# Mutating a minibinder against an archaeal response regulatory domain

Target, a response regulatory domain-containing protein from Archaea: MRVLAFEDSYDIESLLSSGNVDTNRLTIEQKWDSKDAIEMIKEFKPDILLLDHFMPPMKGLDVLREIILGVEKGELIRPQTIIGISSAGFANQAMLDAGADFAITKFNIANLEIWGEN

Starting binder, 69 residues: SREEKVREVGRQLVALARDFERDRAEALAHLRAAVREGDTVKTAETLIHIGEMIRYARVRTRSLLAQLQ

Folding the sequences together gives this model.
């Protein structure tokens, strides 16, 4: 299962493993900024995409909007699961409204059932 | 040209400032509500969010100004 994360403050693999996710069964790639995010999504072809909200040079919400537009135009394959991650719950709703499948605080990402606990 | 570059950086700086004020107004409203409700977790989460918002604006500003050097 291929995981691509755009997050500039926390090591996503560490957050997942500390929450008892078996990261040995995951191919995890993390970008610590949003530079060239669309091209990396096209090249990596993630099953699961994690998007932080405030990461320069492009906010995660803007990256998400470009993904949705690109999928509509047939320019990229939509990741199976798109997860908005933030520090504050109120920011999560904007990601859901824009088309994310889940939105959750960064400290709870391991609690999602998608990691194979179901 | 350099003059075109200065104008483009200026437009991006103004847009960044407007985005920041919108994000700041929203975040402060949520902070005030969380404090008023006595919600310690939401207060802490909102403060962390504000810190990330400020860092984003600072990094973007420095990057834009670097394009003029």
């Amino acid at each position: 299962m291929r995981v691509l994360a755009f997050e500039d403050s926390y090591d996503i693999e560490s957050l997942l493993s500390s929450g008892n996710v078996d990261t040995n069964r995951l191919t995890i790639e993390q970008k610590w900024d949003s530079k060239d995010a669309i091209e990396m999504i096209k090249e990596f072809k993630p099953d699961i995409l994690l998007l932080d909200h405030f990461m320069p040079p492009m906010k995660g919400l803007d990256v998400l909007r470009e993904i949705i537009l690109g999928v509509e135009k047939g320019e990229l394959i939509r990741p199976q699961t798109i997860i908005g991650i933030s520090s504050a719950g109120f920011a999560n709703q904007a990601m859901l409204d824009a088309g994310a499948d889940f939105a959750i605080t960064k400290f709870n990402i391991a609690n999602l059932e998608i990691w194979g606990e179901n | 040209s350099r003059e075109e570059k200065v104008r483009e950086v200026g437009r991006q700086l103004v847009a960044l400032a407007r985005d920041f004020e919108r994000d700041r107004a929203e975040a402060l409203a949520h902070l005030r509500a969380a404090v008023r409700e006595g919600d310690t977790v939401k207060t802490a989460e909102t403060l962390i969010h504000i810190g990330e918002m400020i860092r984003y604006a600072r990094v973007r500003t420095r990057s834009l100004l670097a394009q003029l050097q």

The site consists mostly of target loops: a hydrophobic stretch from Phe54 to Pro57, Ser87 and Ala88, and the charged Asp8, Asp52, Lys59 and Lys106. A target helix adds Phe90. The binder meets this surface with two helices.

All outcomes come from assessing the interfaces of predicted structures, so both are computed rather than measured. Each candidate is made from, and compared with, the best design so far, called the reference.

## Glu52Arg/Arg60Gln

What happens when binder position 52 reverses its charge and position 60 becomes neutral?

Result: The ranking is about level, and the reference stays. Binder Glu52 forms a salt bridge with target Lys106 but lies near target Asp52. Arginine instead pairs with target Asp8 and Asp52 while sitting near Lys106, apparently trading one repulsion for another. Binder Gln60 keeps the old contacts with target Pro56 and Pro57.

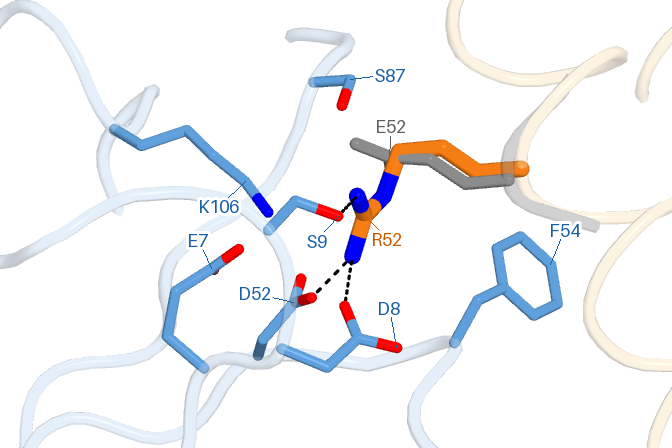
Glu52Arg, with the old side chain in gray, the new in orange, and target residues including Asp8, Asp52 and Lys106 in blue. In every panel, a dashed line is a polar contact in that particular model; only those that persist from model to model count as bonds in the text.

## Glu45Met/Tyr56Gln

How do methionine at 45 and glutamine at 56 suit the binder's second helix?

Result: This candidate ranks far worse, and it cannot be placed reliably on the target. In the reference, binder Glu45 is peripheral, whereas Tyr56 rests against target Phe54, Met55, Pro56 and Lys59 and hydrogen-bonds to the Pro57 backbone. Losing that ring is the likelier cause, though neither mutation is tested alone.

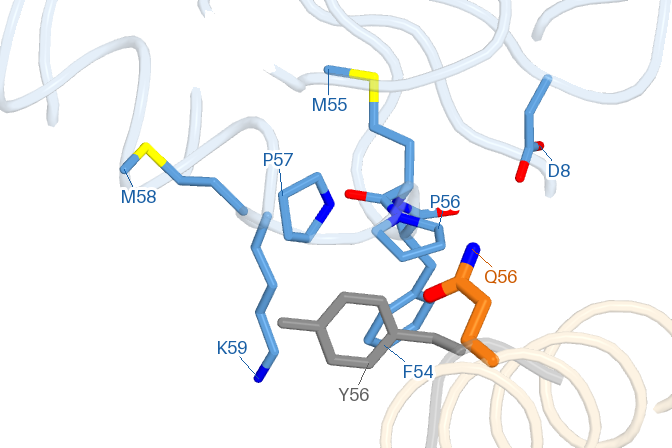
Tyr56Gln laid onto the earlier pose, beside target Phe54, Pro56 and Lys59.

## His49Ile/Tyr56Trp

What if binder position 56 takes a larger ring while 49 takes a branched chain?

Result: The pair is computed to be unfavorable, and the binding pose is uncertain. Isoleucine removes the ring that binder His49 sets against target Phe54, Ala88 and Phe90. Tryptophan is bulkier than tyrosine and lacks its hydroxyl. Either change could spoil the fit.

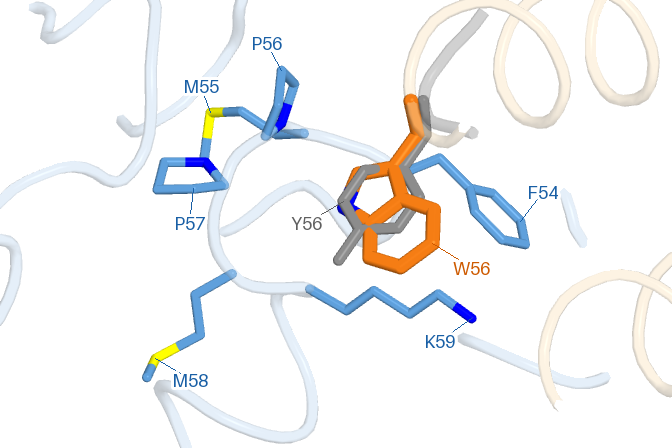
Tyr56Trp with target residues Phe54 through Lys59.

## Asp23Gln/Arg60Leu

How does the binder fare with a charge removed from each helix?

Result: It ranks worse. Binder Gln23 still touches target Phe54 but loses the salt bridge to Lys59. Binder Leu60 only grazes target Pro57, where arginine packed and hydrogen-bonded to the backbone. Binder Tyr56 also loses its bond to that backbone, so the cost may be shared.

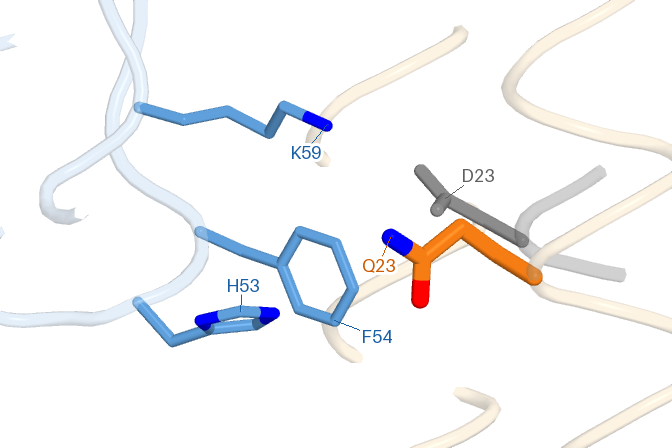
Asp23Gln with target His53, Phe54 and Lys59.

## Asp23Pro/Thr46Ser

What do proline at binder position 23 and serine at 46 do?

Result: They are computed to be strongly unfavorable, with no dependable pose. Proline cannot replace the salt bridge to target Lys59 and, lacking a backbone amide hydrogen, may distort the first helix. Binder Thr46 only brushes target Phe90, making it the less likely cause.

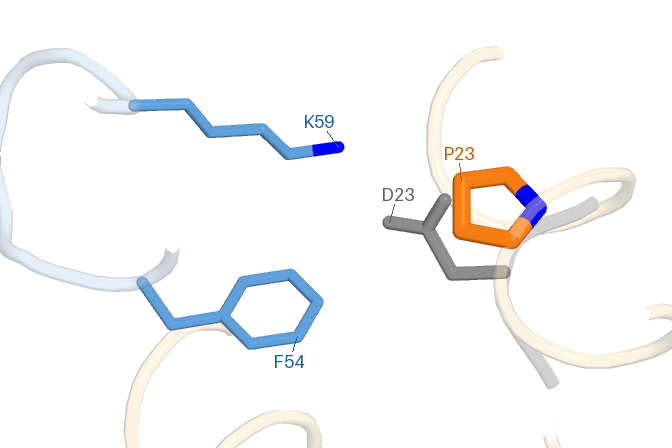
Asp23Pro laid onto the earlier pose, beside target Phe54 and Lys59.

## His30Leu/Glu45Trp

How do hydrophobic residues fare at binder positions 30 and 45?

Result: The candidate ranks worse, and its placement is unresolved. Leucine removes the binder His30 ring that lies against target Phe90. Tryptophan may crowd target Ser87, Ala88 and Thr105, which glutamate only skims.

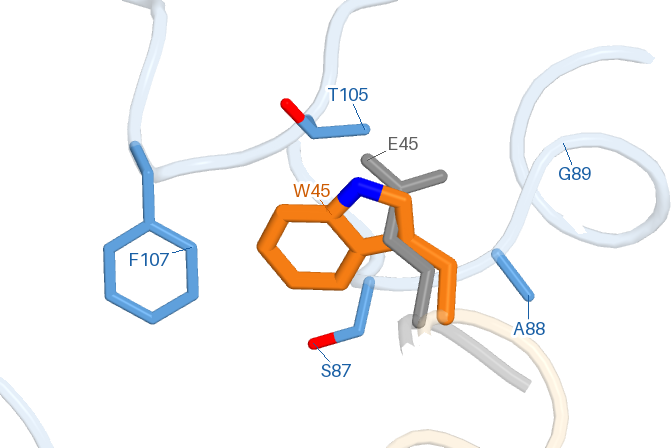
Glu45Trp with target Ser87, Ala88, Thr105 and Phe107.

## Glu45Gln/Ala57Phe

What follows from an amide at binder position 45 and a ring at 57?

Result: This pair ranks better, and both mutations enter the reference. Binder Gln45 settles against target Ala88, which glutamate hardly reached, perhaps because a neutral side chain suits that uncharged loop. Binder Phe57 lightly touches target Phe54 and Lys59, where alanine made no consistent contact. Either mutation could be responsible.

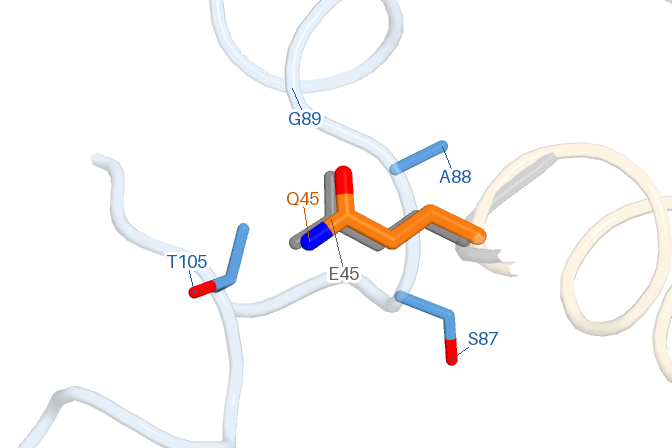
Glu45Gln with target Ser87, Ala88, Gly89 and Thr105.

## His30Trp/Met53Ile

What if the binder's ring at 30 grows and its side chain at 53 branches?

Result: The change is computed to be unfavorable. Binder positions 30 and 53 still meet target Phe90 and Phe54, respectively. Elsewhere, binder Arg60 gains contact with target Pro56, while binder Glu52 loses contact with target Phe54. Altered packing around Phe54 is a possible cause.

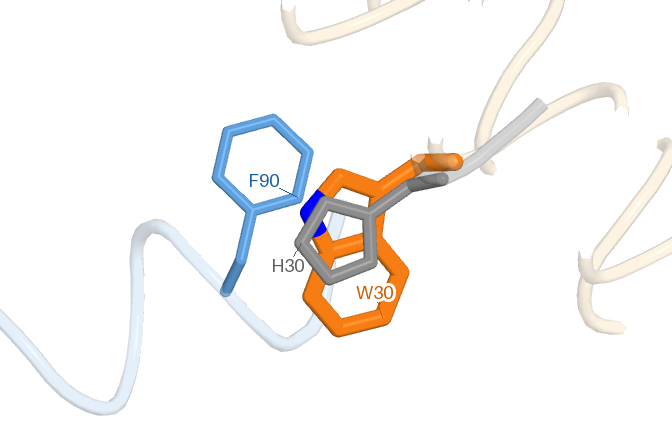
His30Trp with target Phe90.

## His49Phe/Arg60Met

How do nonpolar replacements at binder positions 49 and 60 compare?

Result: They are computed to be favorable, and both are carried forward. Binder Phe49 keeps histidine's contacts with target Phe54, Ala88 and Phe90 and adds His53 and Ala91. Binder Met60 lies along target Pro56 and Pro57. The added hydrophobic packing plausibly outweighs the losses: binder positions 56 and 60 no longer hydrogen-bond to target Pro57, and binder Gln45 loosens from target Ala88.

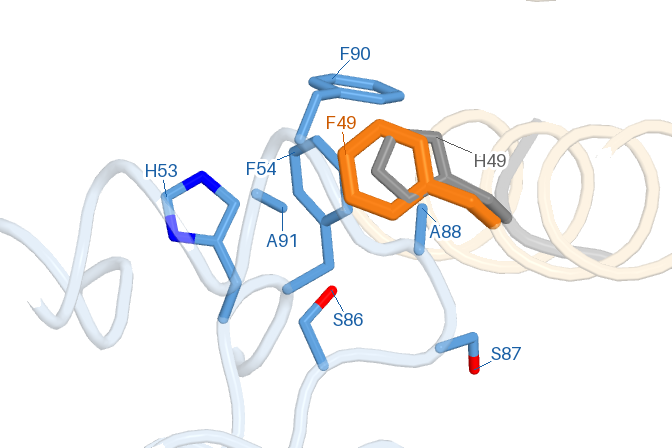
His49Phe with target His53, Phe54, Ala88, Phe90 and Ala91.

## Asp23Gln/Phe49Tyr

What happens when binder position 23 loses its charge and 49 gains a hydroxyl?

Result: This ranks worse than the reference. The salt bridge to target Lys59 disappears again, binder Tyr49 misses target His53, and binder Glu52 loses contact with target Phe54. Both Asp23Gln candidates fare poorly, suggesting that the salt bridge matters, although neither isolates it.

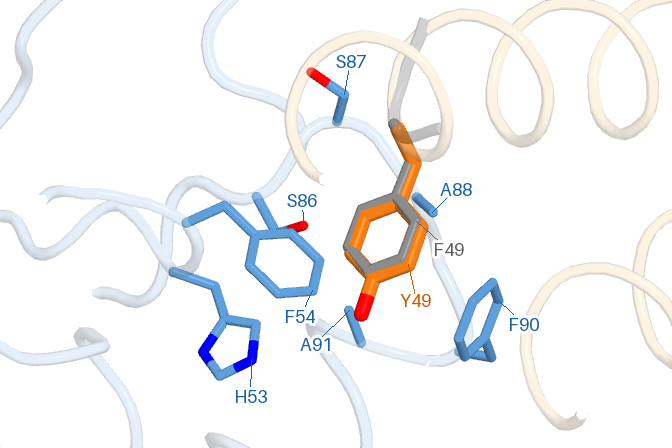
Phe49Tyr with target His53, Phe54 and Phe90.

## Ala27Ser/Glu52Asp

How do serine at binder position 27 and a shorter acid at 52 fare?

Result: The pair is computed to be roughly neutral and is not kept. Binder Ser27, like alanine, only grazes target Phe90. The new aspartate retains target Lys106 and Phe54 as partners but loses the hydrogen bond to Ser87. New backbone hydrogen bonds linking binder Gln45 and Phe49 to that serine may compensate.

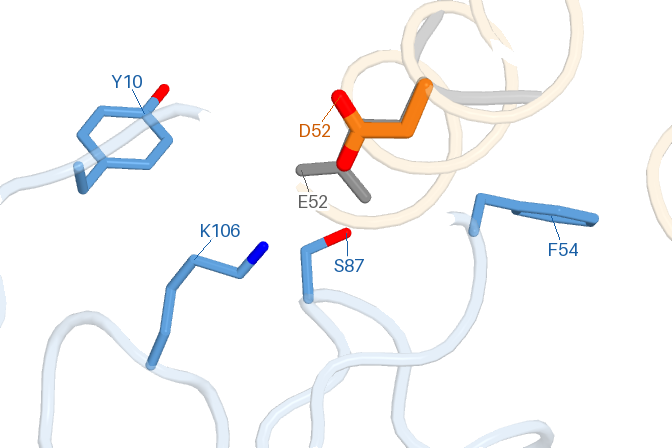
Glu52Asp with target Tyr10, Phe54, Ser87 and Lys106.

## His30Phe/Gln45Ile

What do phenylalanine at binder position 30 and isoleucine at 45 change?

Result: The design ranks worse. Binder Phe30 keeps target Phe90 and adds Gly89, while binder Ile45 and Phe49 close on target Ser87. However, binder Ile48 loses that serine, and binder Glu52 loses target Phe54. The new contacts may displace more useful ones.

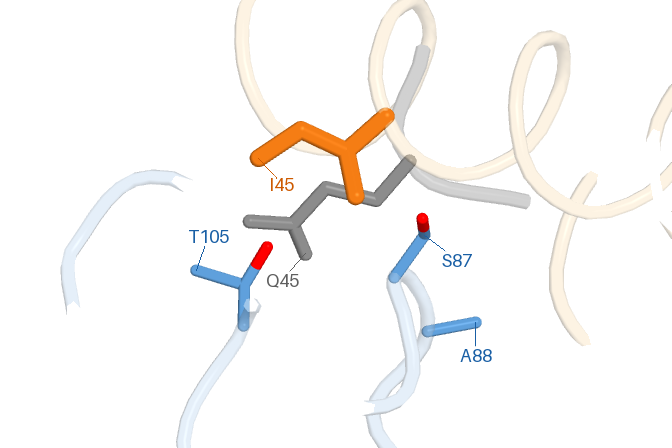
Gln45Ile with target Ser87, Ala88 and Thr105.

## Phe20Arg/Thr46Ile

What if binder position 20 becomes charged and 46 becomes nonpolar?

Result: The candidate ranks better and becomes the reference. Neither residue at binder position 20 contacts the target consistently. Binder Ile46 brushes target Phe90, as threonine did, and also Ala88. Binder Tyr56 regains its hydrogen bond to the target Pro57 backbone, which may help, but the mutated residues' own contacts do not explain the gain.

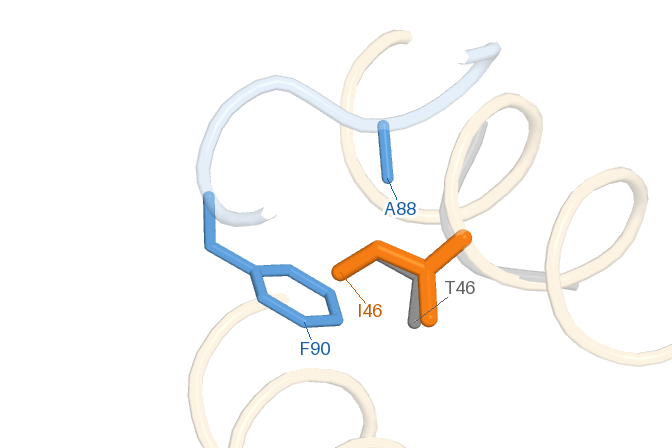
Thr46Ile with target Ala88 and Phe90.

## Met53Ile/Met60Leu

How do branched side chains compare with the binder's methionines at 53 and 60?

Result: They are computed to be unfavorable. Binder Ile53 still meets target Phe54, but binder Leu60 keeps only Pro56 of the target's proline pair, and binder Phe49 loses target His53. Methionine's longer, flexible chain may follow this surface more closely.

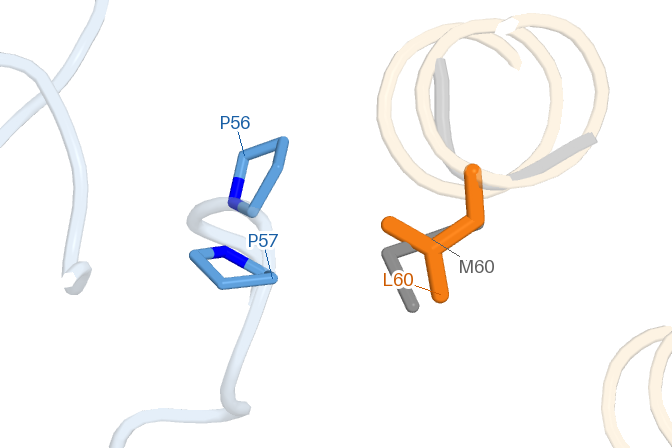
Met60Leu with target Pro56 and Pro57.

## Ala27Ile/Tyr56Gln

What does glutamine at binder position 56 do alongside isoleucine at 27?

Result: The combination ranks far worse and yields no trustworthy pose. Binder Ala27 scarcely reaches target Phe90, whereas binder Tyr56 both packs against and hydrogen-bonds to the target's proline-bearing loop. A second large drop with Tyr56Gln, beside a different mutation, points to tyrosine as an anchor.

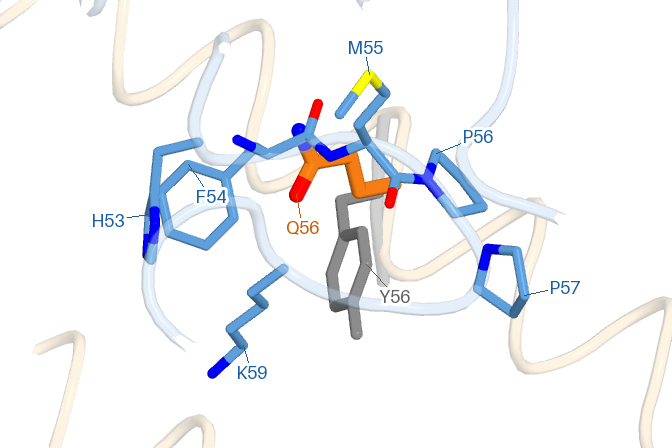
Tyr56Gln laid onto the earlier pose, beside target Phe54, Pro56 and Pro57.

## Glu26Val/Ile46Arg

How do valine at binder position 26 and arginine at 46 suit the area around target Phe90?

Result: Together they rank worse. Binder Val26 largely gives up glutamate's packing against target Phe90, while binder Arg46 now lies against that ring. Valine may be too short, or arginine's charge may be costly to shield from water.

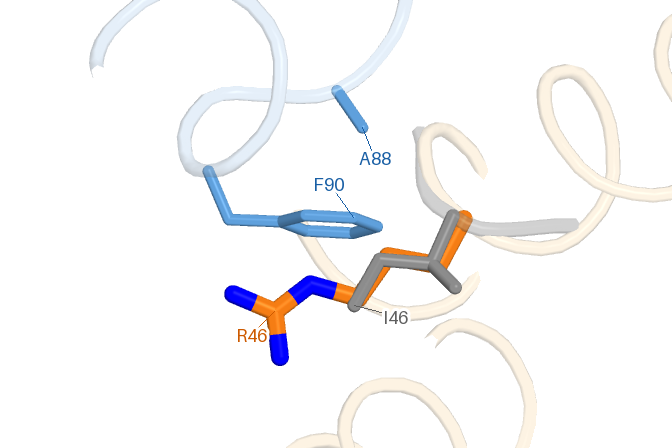
Ile46Arg with target Ala88 and Phe90.

## Phe49Leu/Phe57Asn

What happens when leucine and asparagine replace the binder's rings at 49 and 57?

Result: The mutations are computed to be strongly unfavorable. The pose shifts, and binder Leu49 meets target Leu15 instead of the Phe54 and Phe90 patch. Binder Asn57 has no stable contact, and binder Tyr56 loses its hydrogen bond to target Pro57. Since binder Phe57 touched the target only lightly, losing Phe49 probably matters more.

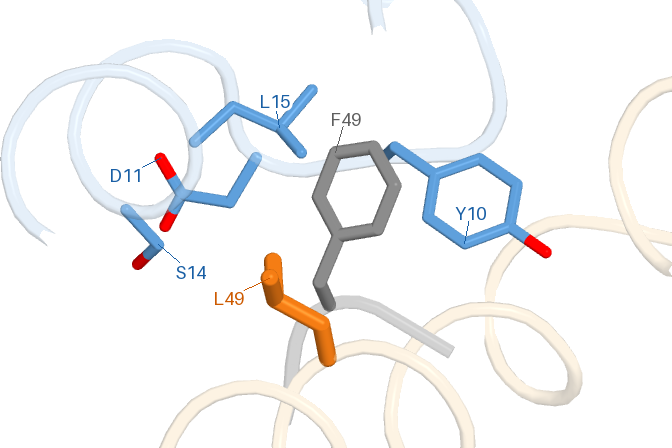
Phe49Leu with the old binder laid onto the new pose, beside target Tyr10, Asp11, Ser14 and Leu15.

## The resulting design

The best design carries Phe20Arg/Glu45Gln/Thr46Ile/His49Phe/Ala57Phe/Arg60Met. It ranks far better than the start, and its interface is predicted with confidence.

Final binder: SREEKVREVGRQLVALARDRERDRAEALAHLRAAVREGDTVKTAQILIFIGEMIRYFRVMTRSLLAQLQ

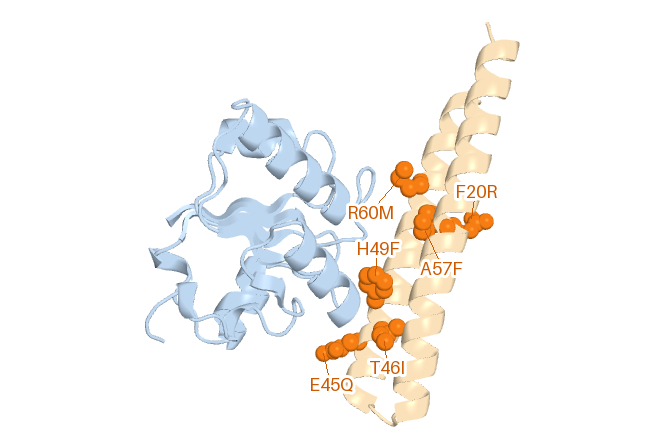
The final complex, with the target in pale blue, the binder in pale orange and side chains that differ from the start as orange spheres.

## What does this target want from a binder?

The predictions favor two aromatic anchors on the binder's second helix: Phe49 against target His53, Phe54 and Phe90, and Tyr56 along target Phe54 to Pro57. Beside them, they favor flexible methionines at binder positions 53 and 60.

An acid is preferred at binder position 23, facing target Lys59. Binder position 52 faces mixed charges and appears to tolerate glutamate, aspartate or arginine. At the rim, the best design sets Glu26 and His30 against target Phe90 and keeps a neutral, polar Gln45.

The predictions disfavor replacing either anchor, even with another aromatic, putting proline at binder position 23, or placing large hydrophobic residues at 30 and 45. Because the mutations come in pairs, each single-position preference remains an inference.